The binder covers a surface of strand edges, adjoining loops and a neighbouring helix on a glutamine amidotransferase type-2 domain-containing protein from Christiangramia sp. It is a 64-residue minibinder. All structures and changes in binding described here come from computation, not measurement.

Target sequence: MTEKRQPMMKDAVNAQKEFPHYVDCTSKRSFIGDINEHALFADGFDSAIVGYDASSYCVVYNYDKCLKVLMERDDMSYPEAHEFMEFNVVGAYVGDFTPIFVHTL

Starting binder: GPRIIVLSRDELREAREVSPDFVMLEFERRDGSIVSLIVFRADAEPFLRSLGRAIERPYRRRAR

A model of the two together, with the target as the first chain:
């Protein structure tokens, strides 16, 4: 547990073999937070995190997955989830690092 | 303000691995602007498949 602790940046280069293409949703928030300590997250939507914007370092979410969270967790219909996202999540401006939501259509 | 970005597969100009954990996806929008996303490697394929899903929707009768 305490035998091998290296700085994250050095370990990132060597740990490429130890992070074998699998990153769970808890790790996604941690990785982005290490890159941008001012990153803002939409609470409850970690499973919809896709990554971040290379220019602004804002967190990027898959909009369709956000709808799925609302429909499954909060038992919303699709129209209800869509309305909730538009009025309560997408429309919220909370600063320069306000998250981005990618919609396929 | 609102931060929805609509992307489609035909706007993808480059996909490049930047590390074992991340892929860079670069999109050129019709207005010429560039959107560059750093995507978790495990999510890259599902995300790109999601963009193809938008093309598979035969719902655009009025846009033609």
């Amino acid at each position: 547990m305490t035998e091998k602790r290296q700085p994250m940046m050095k370990d990132a280069v060597n740990a490429q073999k130890e992070f074998p293409h699998y990153v769970d949703c808890t790790s996604k928030r941690s990785f982005i937070g290490d890159i941008n300590e001012h990153a803002l997250f939409a609470d409850g939507f970690d499973s919809a995190i896709v990554g971040y914007d290379a220019s602004s370092y804002c967190v990027v979410y898959n909009y369709d997955k956000c709808l799925k969270v609302l429909m499954e967790r909060d038992d919303m219909s699709y129209p209800e989830a869509h309305e909730f996202m538009e009025f309560n999540v997408v429309g919220a401006y909370v600063g320069d690092f306000t998250p981005i939501f990618v919609h396929t259509l | 303000g609102p931060r929805i970005i609509v992307l489609s597969r035909d706007e993808l100009r480059e996909a490049r691995e930047v590390s074992p954990d991340f892929v860079m996806l670069e999109f050129e929008r019709r207005d010429g602007s560039i959107v560059s996303l750093i995507v978790f490697r495990a999510d890259a394929e599902p995300f790109l498949r999601s963009l193809g899903r938008a093309i598979e929707r035969p719902y655009r009768r009025r846009a033609r």

At the outset, the binder's first strand pairs with the target's backbone at F101 and H103, and its fourth strand pairs along target V50 to A54. Each step edits the incumbent, the best design up to that point.

## Step 1: R53→K

Binder R53 lies in a loop without lasting target contact. The R53→K variant's predicted affinity for the target is maintained. Lysine keeps the positive charge and likewise stays clear of the target, probably leaving the interface undisturbed. The edit is not kept.

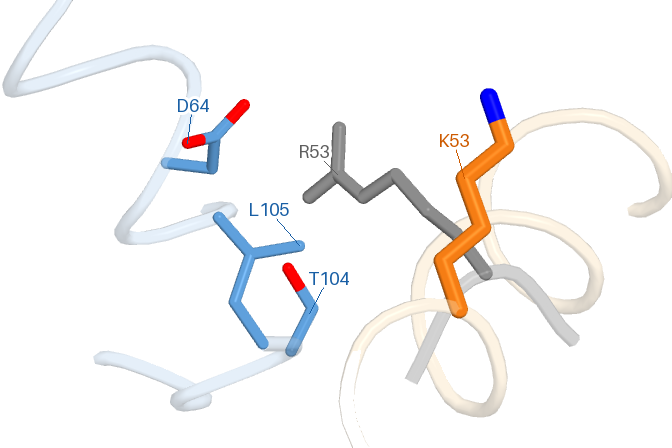
R53→K is shown with target D64, T104 and L105, with the old side chain gray, the new one orange and target residues blue. Throughout, dashed lines are the polar contacts of just the one model drawn; some don't hold up in repeat predictions, and the text doesn't count them.

## Step 2: D21→E + I38→N

Binder loop residue D21 grazes target V23 and F31. I38, in the fourth strand, pairs with the backbone of target Y52 and packs against Y52 and A54. Binding-wise, the variant is predicted to be improved, and it becomes the incumbent.

The longer E21 rests against target F31. N38 gives up A54 but keeps its contacts with Y52 and adds a hydrogen bond to it. Extra reach or the amide's polar pairing could explain the gain; the edits are not tested separately.

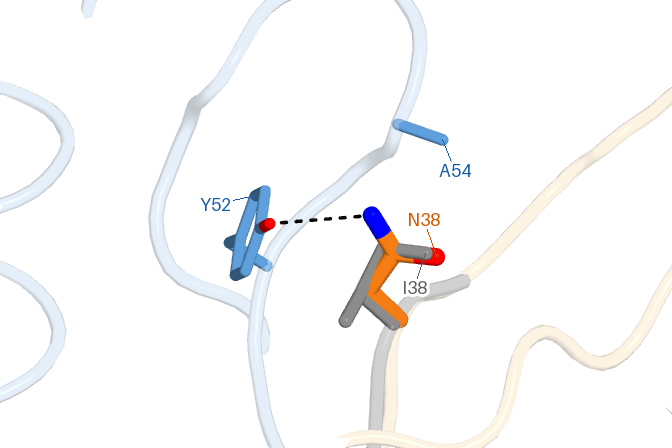
I38→N is shown with target Y52 and A54.

## Step 3: R3→P + F40→L

Binder R3, just before the first strand, lies against target T98 and I100 and pairs with the F101 backbone. F40, in the fourth strand, packs among target V23, K28, F31, I32, V50 and G51. Modelled in complex with the target, the variant is seemingly a weaker binder and is dropped.

P3 loses steady contact, and proline has no backbone NH to donate. L40 retains backbone pairing but reaches only target K28, F31 and V50, while binder F22 gains contact with F31 and I32. Lost pairing and a less well filled hydrophobic site are both plausible causes.

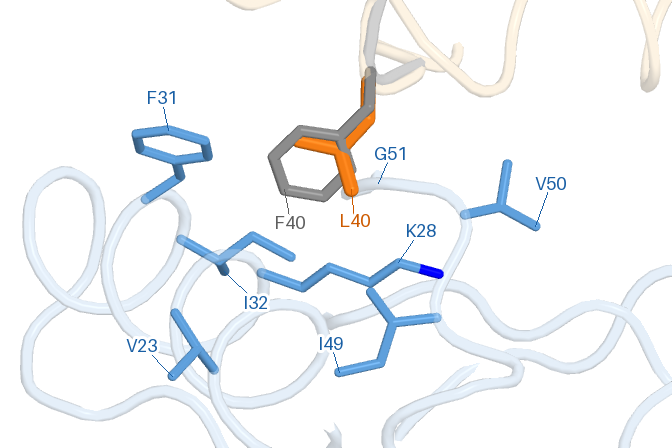
F40→L is shown with target V23, K28, F31, I32, I49, V50 and G51.

## Step 4: Y59→R

Binder Y59 sits in a loop that it does not link to the target by any steady contact. With Y59→R, the binder likely ranks alongside the incumbent in predicted binding. Arginine finds no partner either, so the added charge appears irrelevant. The incumbent stands.

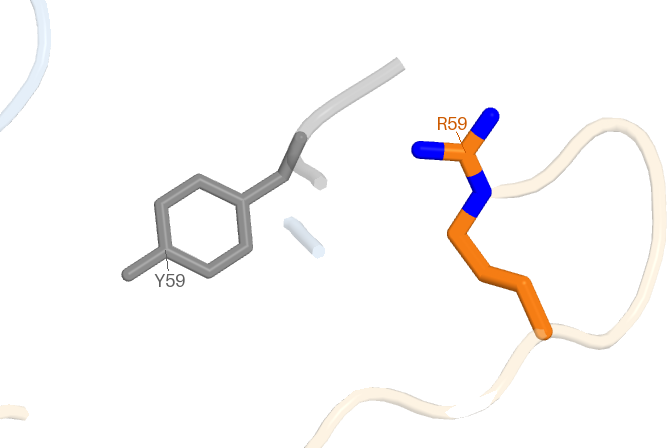
Y59→R is shown with the old binder overlaid on the new pose and no target residue near enough to draw.

## Step 5: I4→T

Binder I4, in the first strand, packs against target Y63, V90 and H103. Carrying I4→T, the binder forms a predicted interaction with the target that is stronger than the incumbent's, and the edit is adopted.

T4 touches only H103, so the contacts alone do not explain the gain. Threonine keeps the β-branching that suits a strand, and its smaller size may let the strand settle more easily.

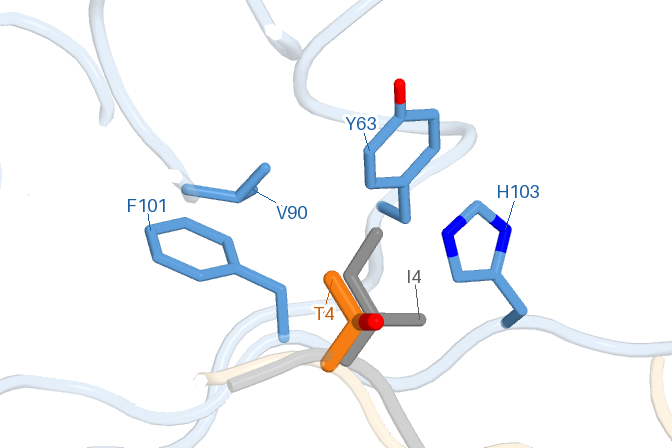
I4→T is shown with target Y63, V90, F101 and H103.

## Step 6: R3→I + D43→Q

Binder R3 now hydrogen-bonds to the backbone of target T98, and D43, in the binder's helix, forms a salt bridge with target K28. The variant's predicted affinity decreases, and neither edit is kept.

I3 preserves pairing with target F101 and packs against T98, P99 and I100, but its side chain cannot hydrogen-bond. Neutral Q43 trades the salt bridge for a hydrogen bond to target K65. The new contacts apparently fail to compensate, though the responsible edit is unresolved.

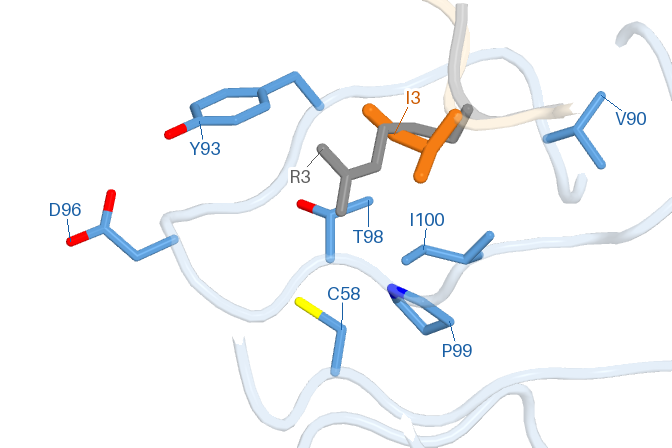
R3→I is shown with target C58, V90, Y93, D96, T98, P99 and I100.

## Step 7: L37→R

Binder L37, in the fourth strand, packs against target V60. Binding-wise, the L37→R variant is predicted to be severely impaired, and it is discarded.

R37 still touches V60 and forms a salt bridge with target D53, while the binder's helix loses contact with target V102 and T104. A long, charged side chain probably suits this hydrophobic spot poorly, at a cost the salt bridge cannot repay.

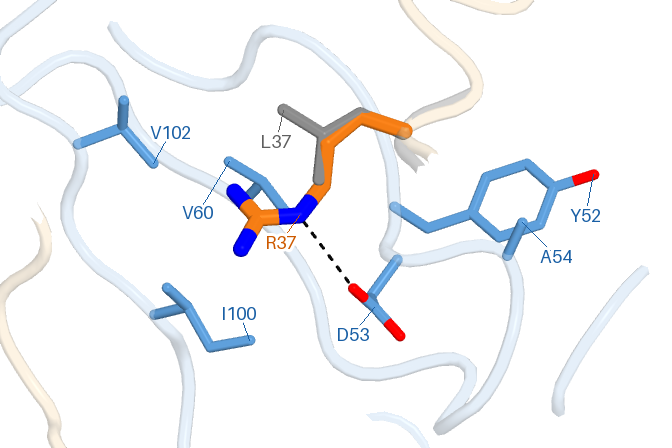
L37→R is shown with target Y52, D53, A54, V60, I100 and V102.

## Step 8: D43→N + L51→D

Both positions lie in the binder's helix, where D43 bridges to target K28 and L51 packs against target T104. In the modelled complex, the variant is seemingly no different as a binder, so the incumbent remains.

N43 rests on target V50 without a salt bridge, and D51 makes no steady contact. Binder T4 and F47 also lose contact with target H103 and V102, respectively. The salt bridge and the L51 contact therefore look dispensable in this combination.

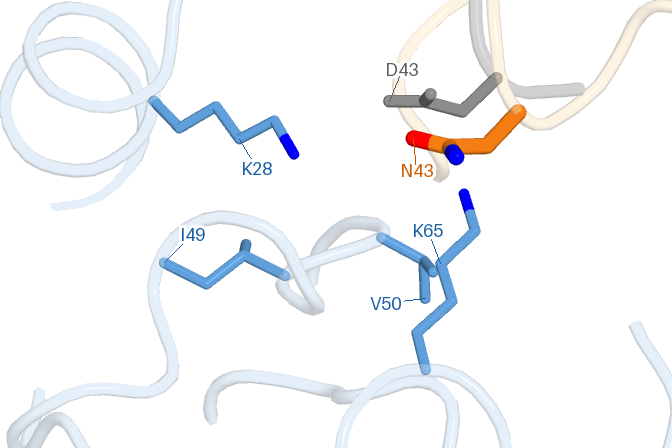
D43→N is shown with target K28, I49, V50 and K65.

## Step 9: A42→M + I55→T

Binder A42, in the helix, only brushes target H21, and loop residue I55 has no lasting contact. With these edits, the binder likely ranks level with the incumbent in predicted binding. M42 reaches target V23, while T55 remains unengaged. The added hydrophobic contact may be too peripheral to matter, and neither edit is retained.

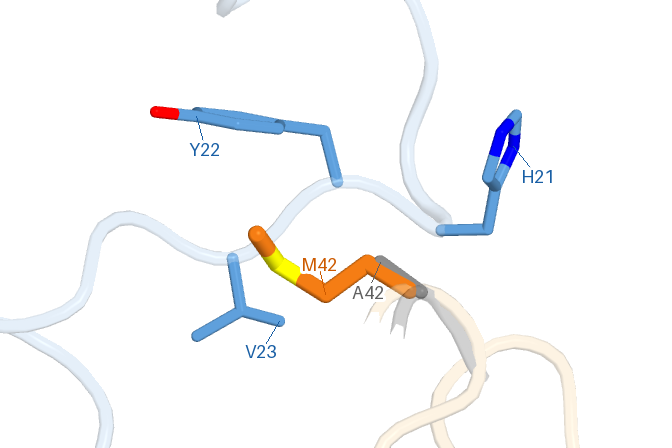
A42→M is shown with target H21, Y22 and V23.

## Step 10: G1→S + T4→V

The binder's terminal G1 has no steady contact, and T4 packs against target H103. Carrying both edits, the binder forms a predicted interaction that matches the incumbent's, which stays in place.

S1 skims target V90, and V4 packs against V90 and H103. Valine resembles threonine in shape, suggesting that compact size matters more at this position than the hydroxyl.

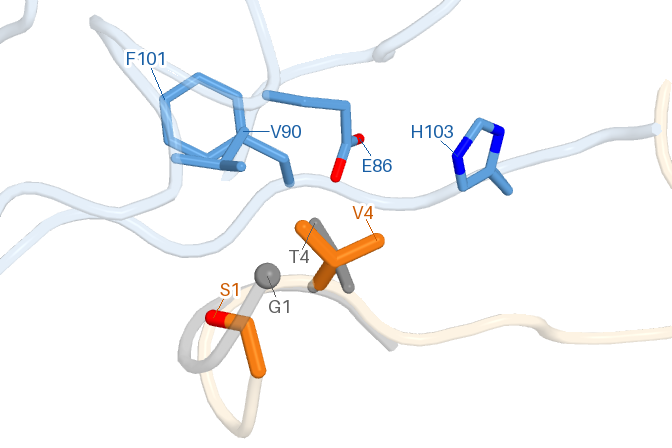
T4→V and G1→S are shown with target E86, V90, F101 and H103.

## Step 11: R3→N

Binder R3 packs against target T98, hydrogen-bonds to its backbone and pairs with F101. The R3→N variant's predicted affinity is maintained, and the edit is not adopted.

N3 keeps the F101 pairing, packs against target V90 and T98, and hydrogen-bonds to the backbone of V90 and A92. Positive charge thus seems unnecessary here. A side chain able to bond to the target's loop backbone may be what counts, an ability proline and isoleucine lack.

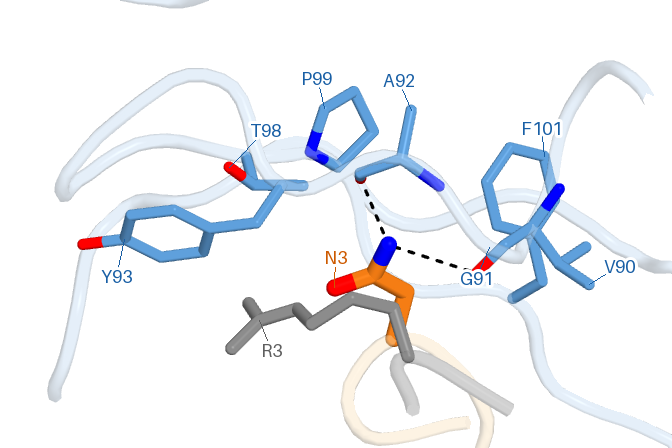
R3→N is shown with target V90, G91, A92, Y93, T98, P99 and F101.

## Step 12: V6→D + L7→V

In the binder's first strand, V6 packs against target L105, while L7 packs against V102 and pairs with the H103 backbone. Binding-wise, the variant is predicted to be improved, and it becomes the incumbent.

D6 now lies against target H103, and V7 makes a backbone hydrogen bond to T104. Binder D43 gains contact with target V50 and a salt bridge to K65. Binder F47 moves from target V102 to L105, and L51 releases T104. The gain may reflect this broader repacking and cannot be assigned to either edit.

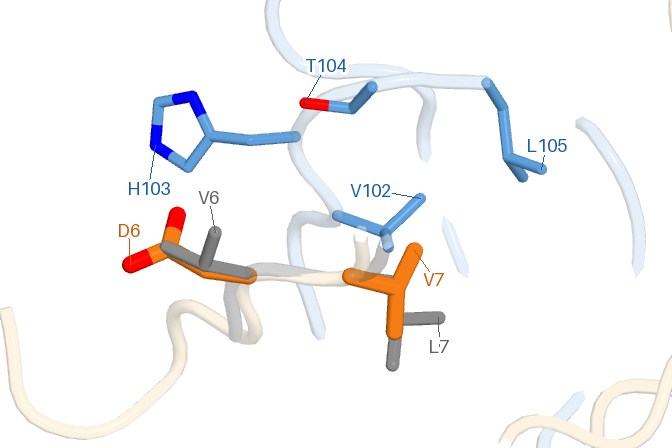
L7→V and V6→D are shown with target V102, H103, T104 and L105.

## Step 13: P2→H + E21→V

Binder loop residues P2 and E21 pack against target G91 and F31, respectively. Modelled with the target, the variant is seemingly a weaker binder and is set aside.

V21 retains F31, but H2 merely grazes target V90. The pose shifts, and binder V7 exchanges its bond to target T104 for backbone pairing with H103. Proline's rigidity may help seat the terminus, although the edit at 21 could also contribute.

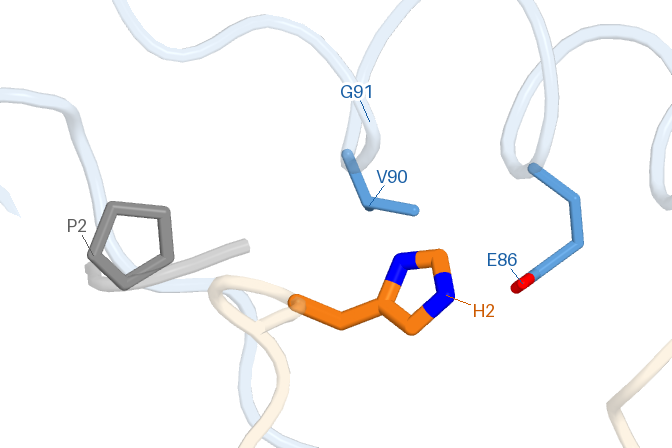
P2→H is shown with target E86, V90 and G91, with the old binder overlaid on the new pose.

## Step 14: P2→L + T4→Y

Binder P2 rests on target G91, and T4 on target H103. With these edits, the binder likely ranks far below the incumbent in predicted binding, and both are rejected.

L2 has no steady contact. Y4 packs against target Y63, V90 and H103 and hydrogen-bonds to H103, but binder I5 loses target V102, V7 its bond to T104, and F47 its contact with L105. The ring may displace its neighbours, though the loss of proline is an equally possible cause.

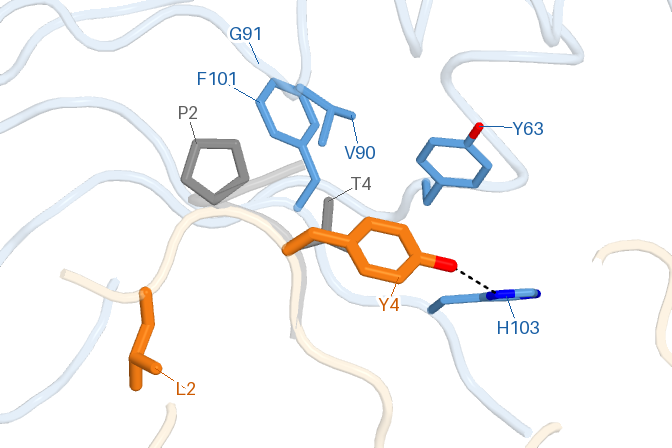
T4→Y and P2→L are shown with target Y63, V90, G91, F101 and H103.

## Step 15: I5→T + D43→E

Binder I5, in the first strand, packs against target I100 and V102 and pairs with F101 and H103. D43 bridges to target K28 and K65 and touches V50. Carrying both edits, the binder forms a weaker predicted interaction than the incumbent, which is retained.

T5 keeps the pairing but loses I100, and E43 keeps the salt bridges but loses V50. The pose also shifts. Reduced hydrophobic cover at position 5 is a plausible cause, but is not isolated.

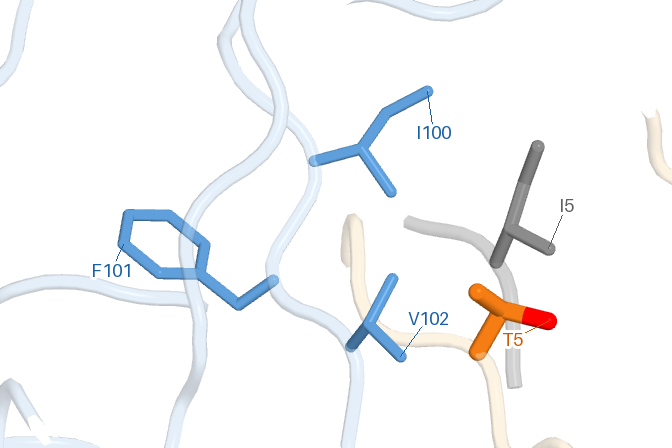
I5→T is shown with target I100, F101 and V102, with the old binder overlaid on the new pose.

## Step 16: D6→Y + F40→D

Binder D6 lies against target H103, while F40 packs among target K28, F31, I32, V50 and G51. The variant's predicted affinity decreases sharply, and it is discarded.

Y6 still touches H103. D40 keeps its backbone pairing with target V50 but packs only against K28, and binder E21 loses target F31. A short carboxylate in a largely hydrophobic site is the likelier cause, although Y6 may share responsibility.

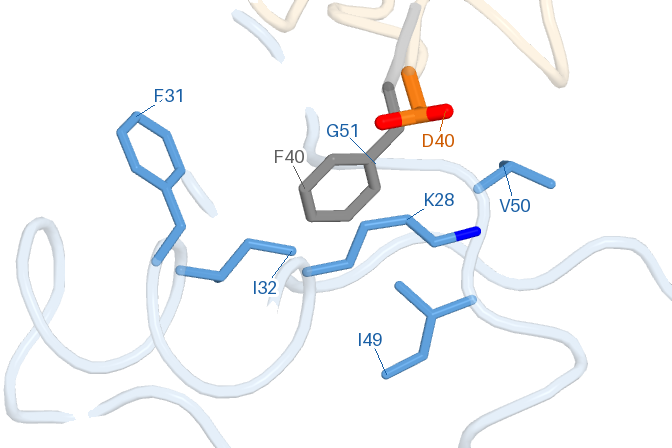
F40→D is shown with target K28, F31, I32, I49, V50 and G51.

## Step 17: G1→Y + T4→W

Binder G1 brushes target E86 and V90, and T4 packs against target H103. Binding-wise, the variant is predicted to be impaired, and the incumbent stands.

Y1 only skims target G91. W4 spreads across target Y63, V90, F101, V102 and H103, but binder I5 loses its backbone pairing with H103, and P2 and D6 lose their contacts. Bulk at position 4 probably disturbs the strand, though Y1 is not excluded.

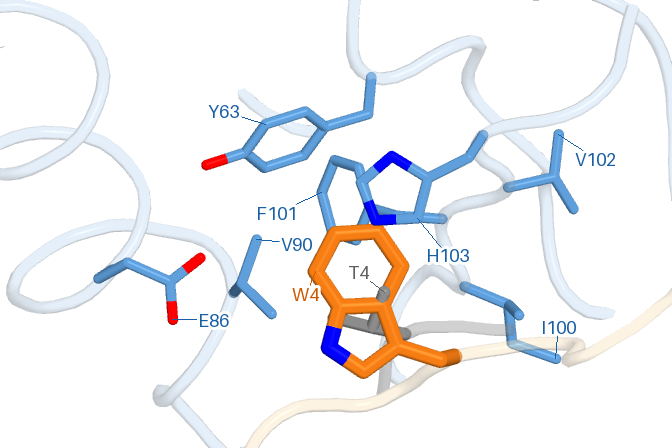
T4→W is shown with target Y63, E86, V90, I100, F101, V102 and H103.

## The resulting design and what the target favors

The best design comes from step 12 and carries I4→T + V6→D + L7→V + D21→E + I38→N. Its predicted binding is far better than that of the start, and its interface is modelled with confidence.

Final binder: GPRTIDVSRDELREAREVSPEFVMLEFERRDGSIVSLNVFRADAEPFLRSLGRAIERPYRRRAR

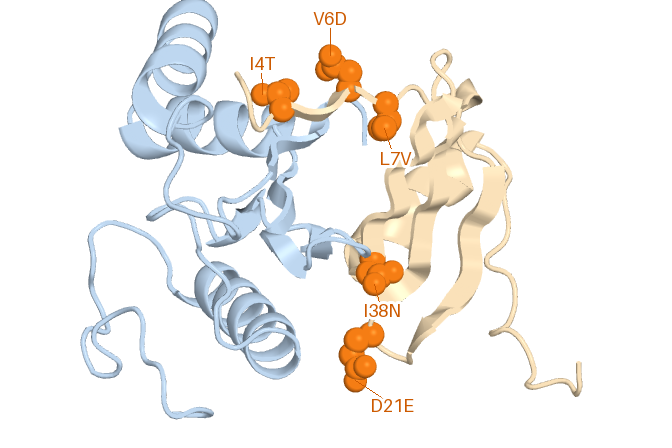
The whole final complex is shown with the target pale blue, the binder pale orange and side chains that differ from the start as orange spheres.

The predictions favor a binder that pairs with both target strand edges. Along target F101 to T104, they favor binder proline at 2, a hydrogen-bonding arginine or asparagine at 3, compact threonine or valine at 4, hydrophobic isoleucine at 5, and D6 together with V7. Along target V50 to A54, they favor leucine at binder position 37, N38 in combination with E21, and phenylalanine at 40 against target F31 and I32. Binder D43 complements target K28 and K65, although asparagine is tolerated in the one combination tested. Apart from position 3, 4 and 37, these preferences rest on paired edits.

The predictions argue against arginine at binder position 37 and, less directly, against large aromatics at 4, smaller or charged residues at 40, and replacing P2. The loop edits at 53, 55 and 59 bring no predicted gain. Added contacts or salt bridges do not reliably improve predicted binding, particularly when neighbouring packing or backbone pairing is lost.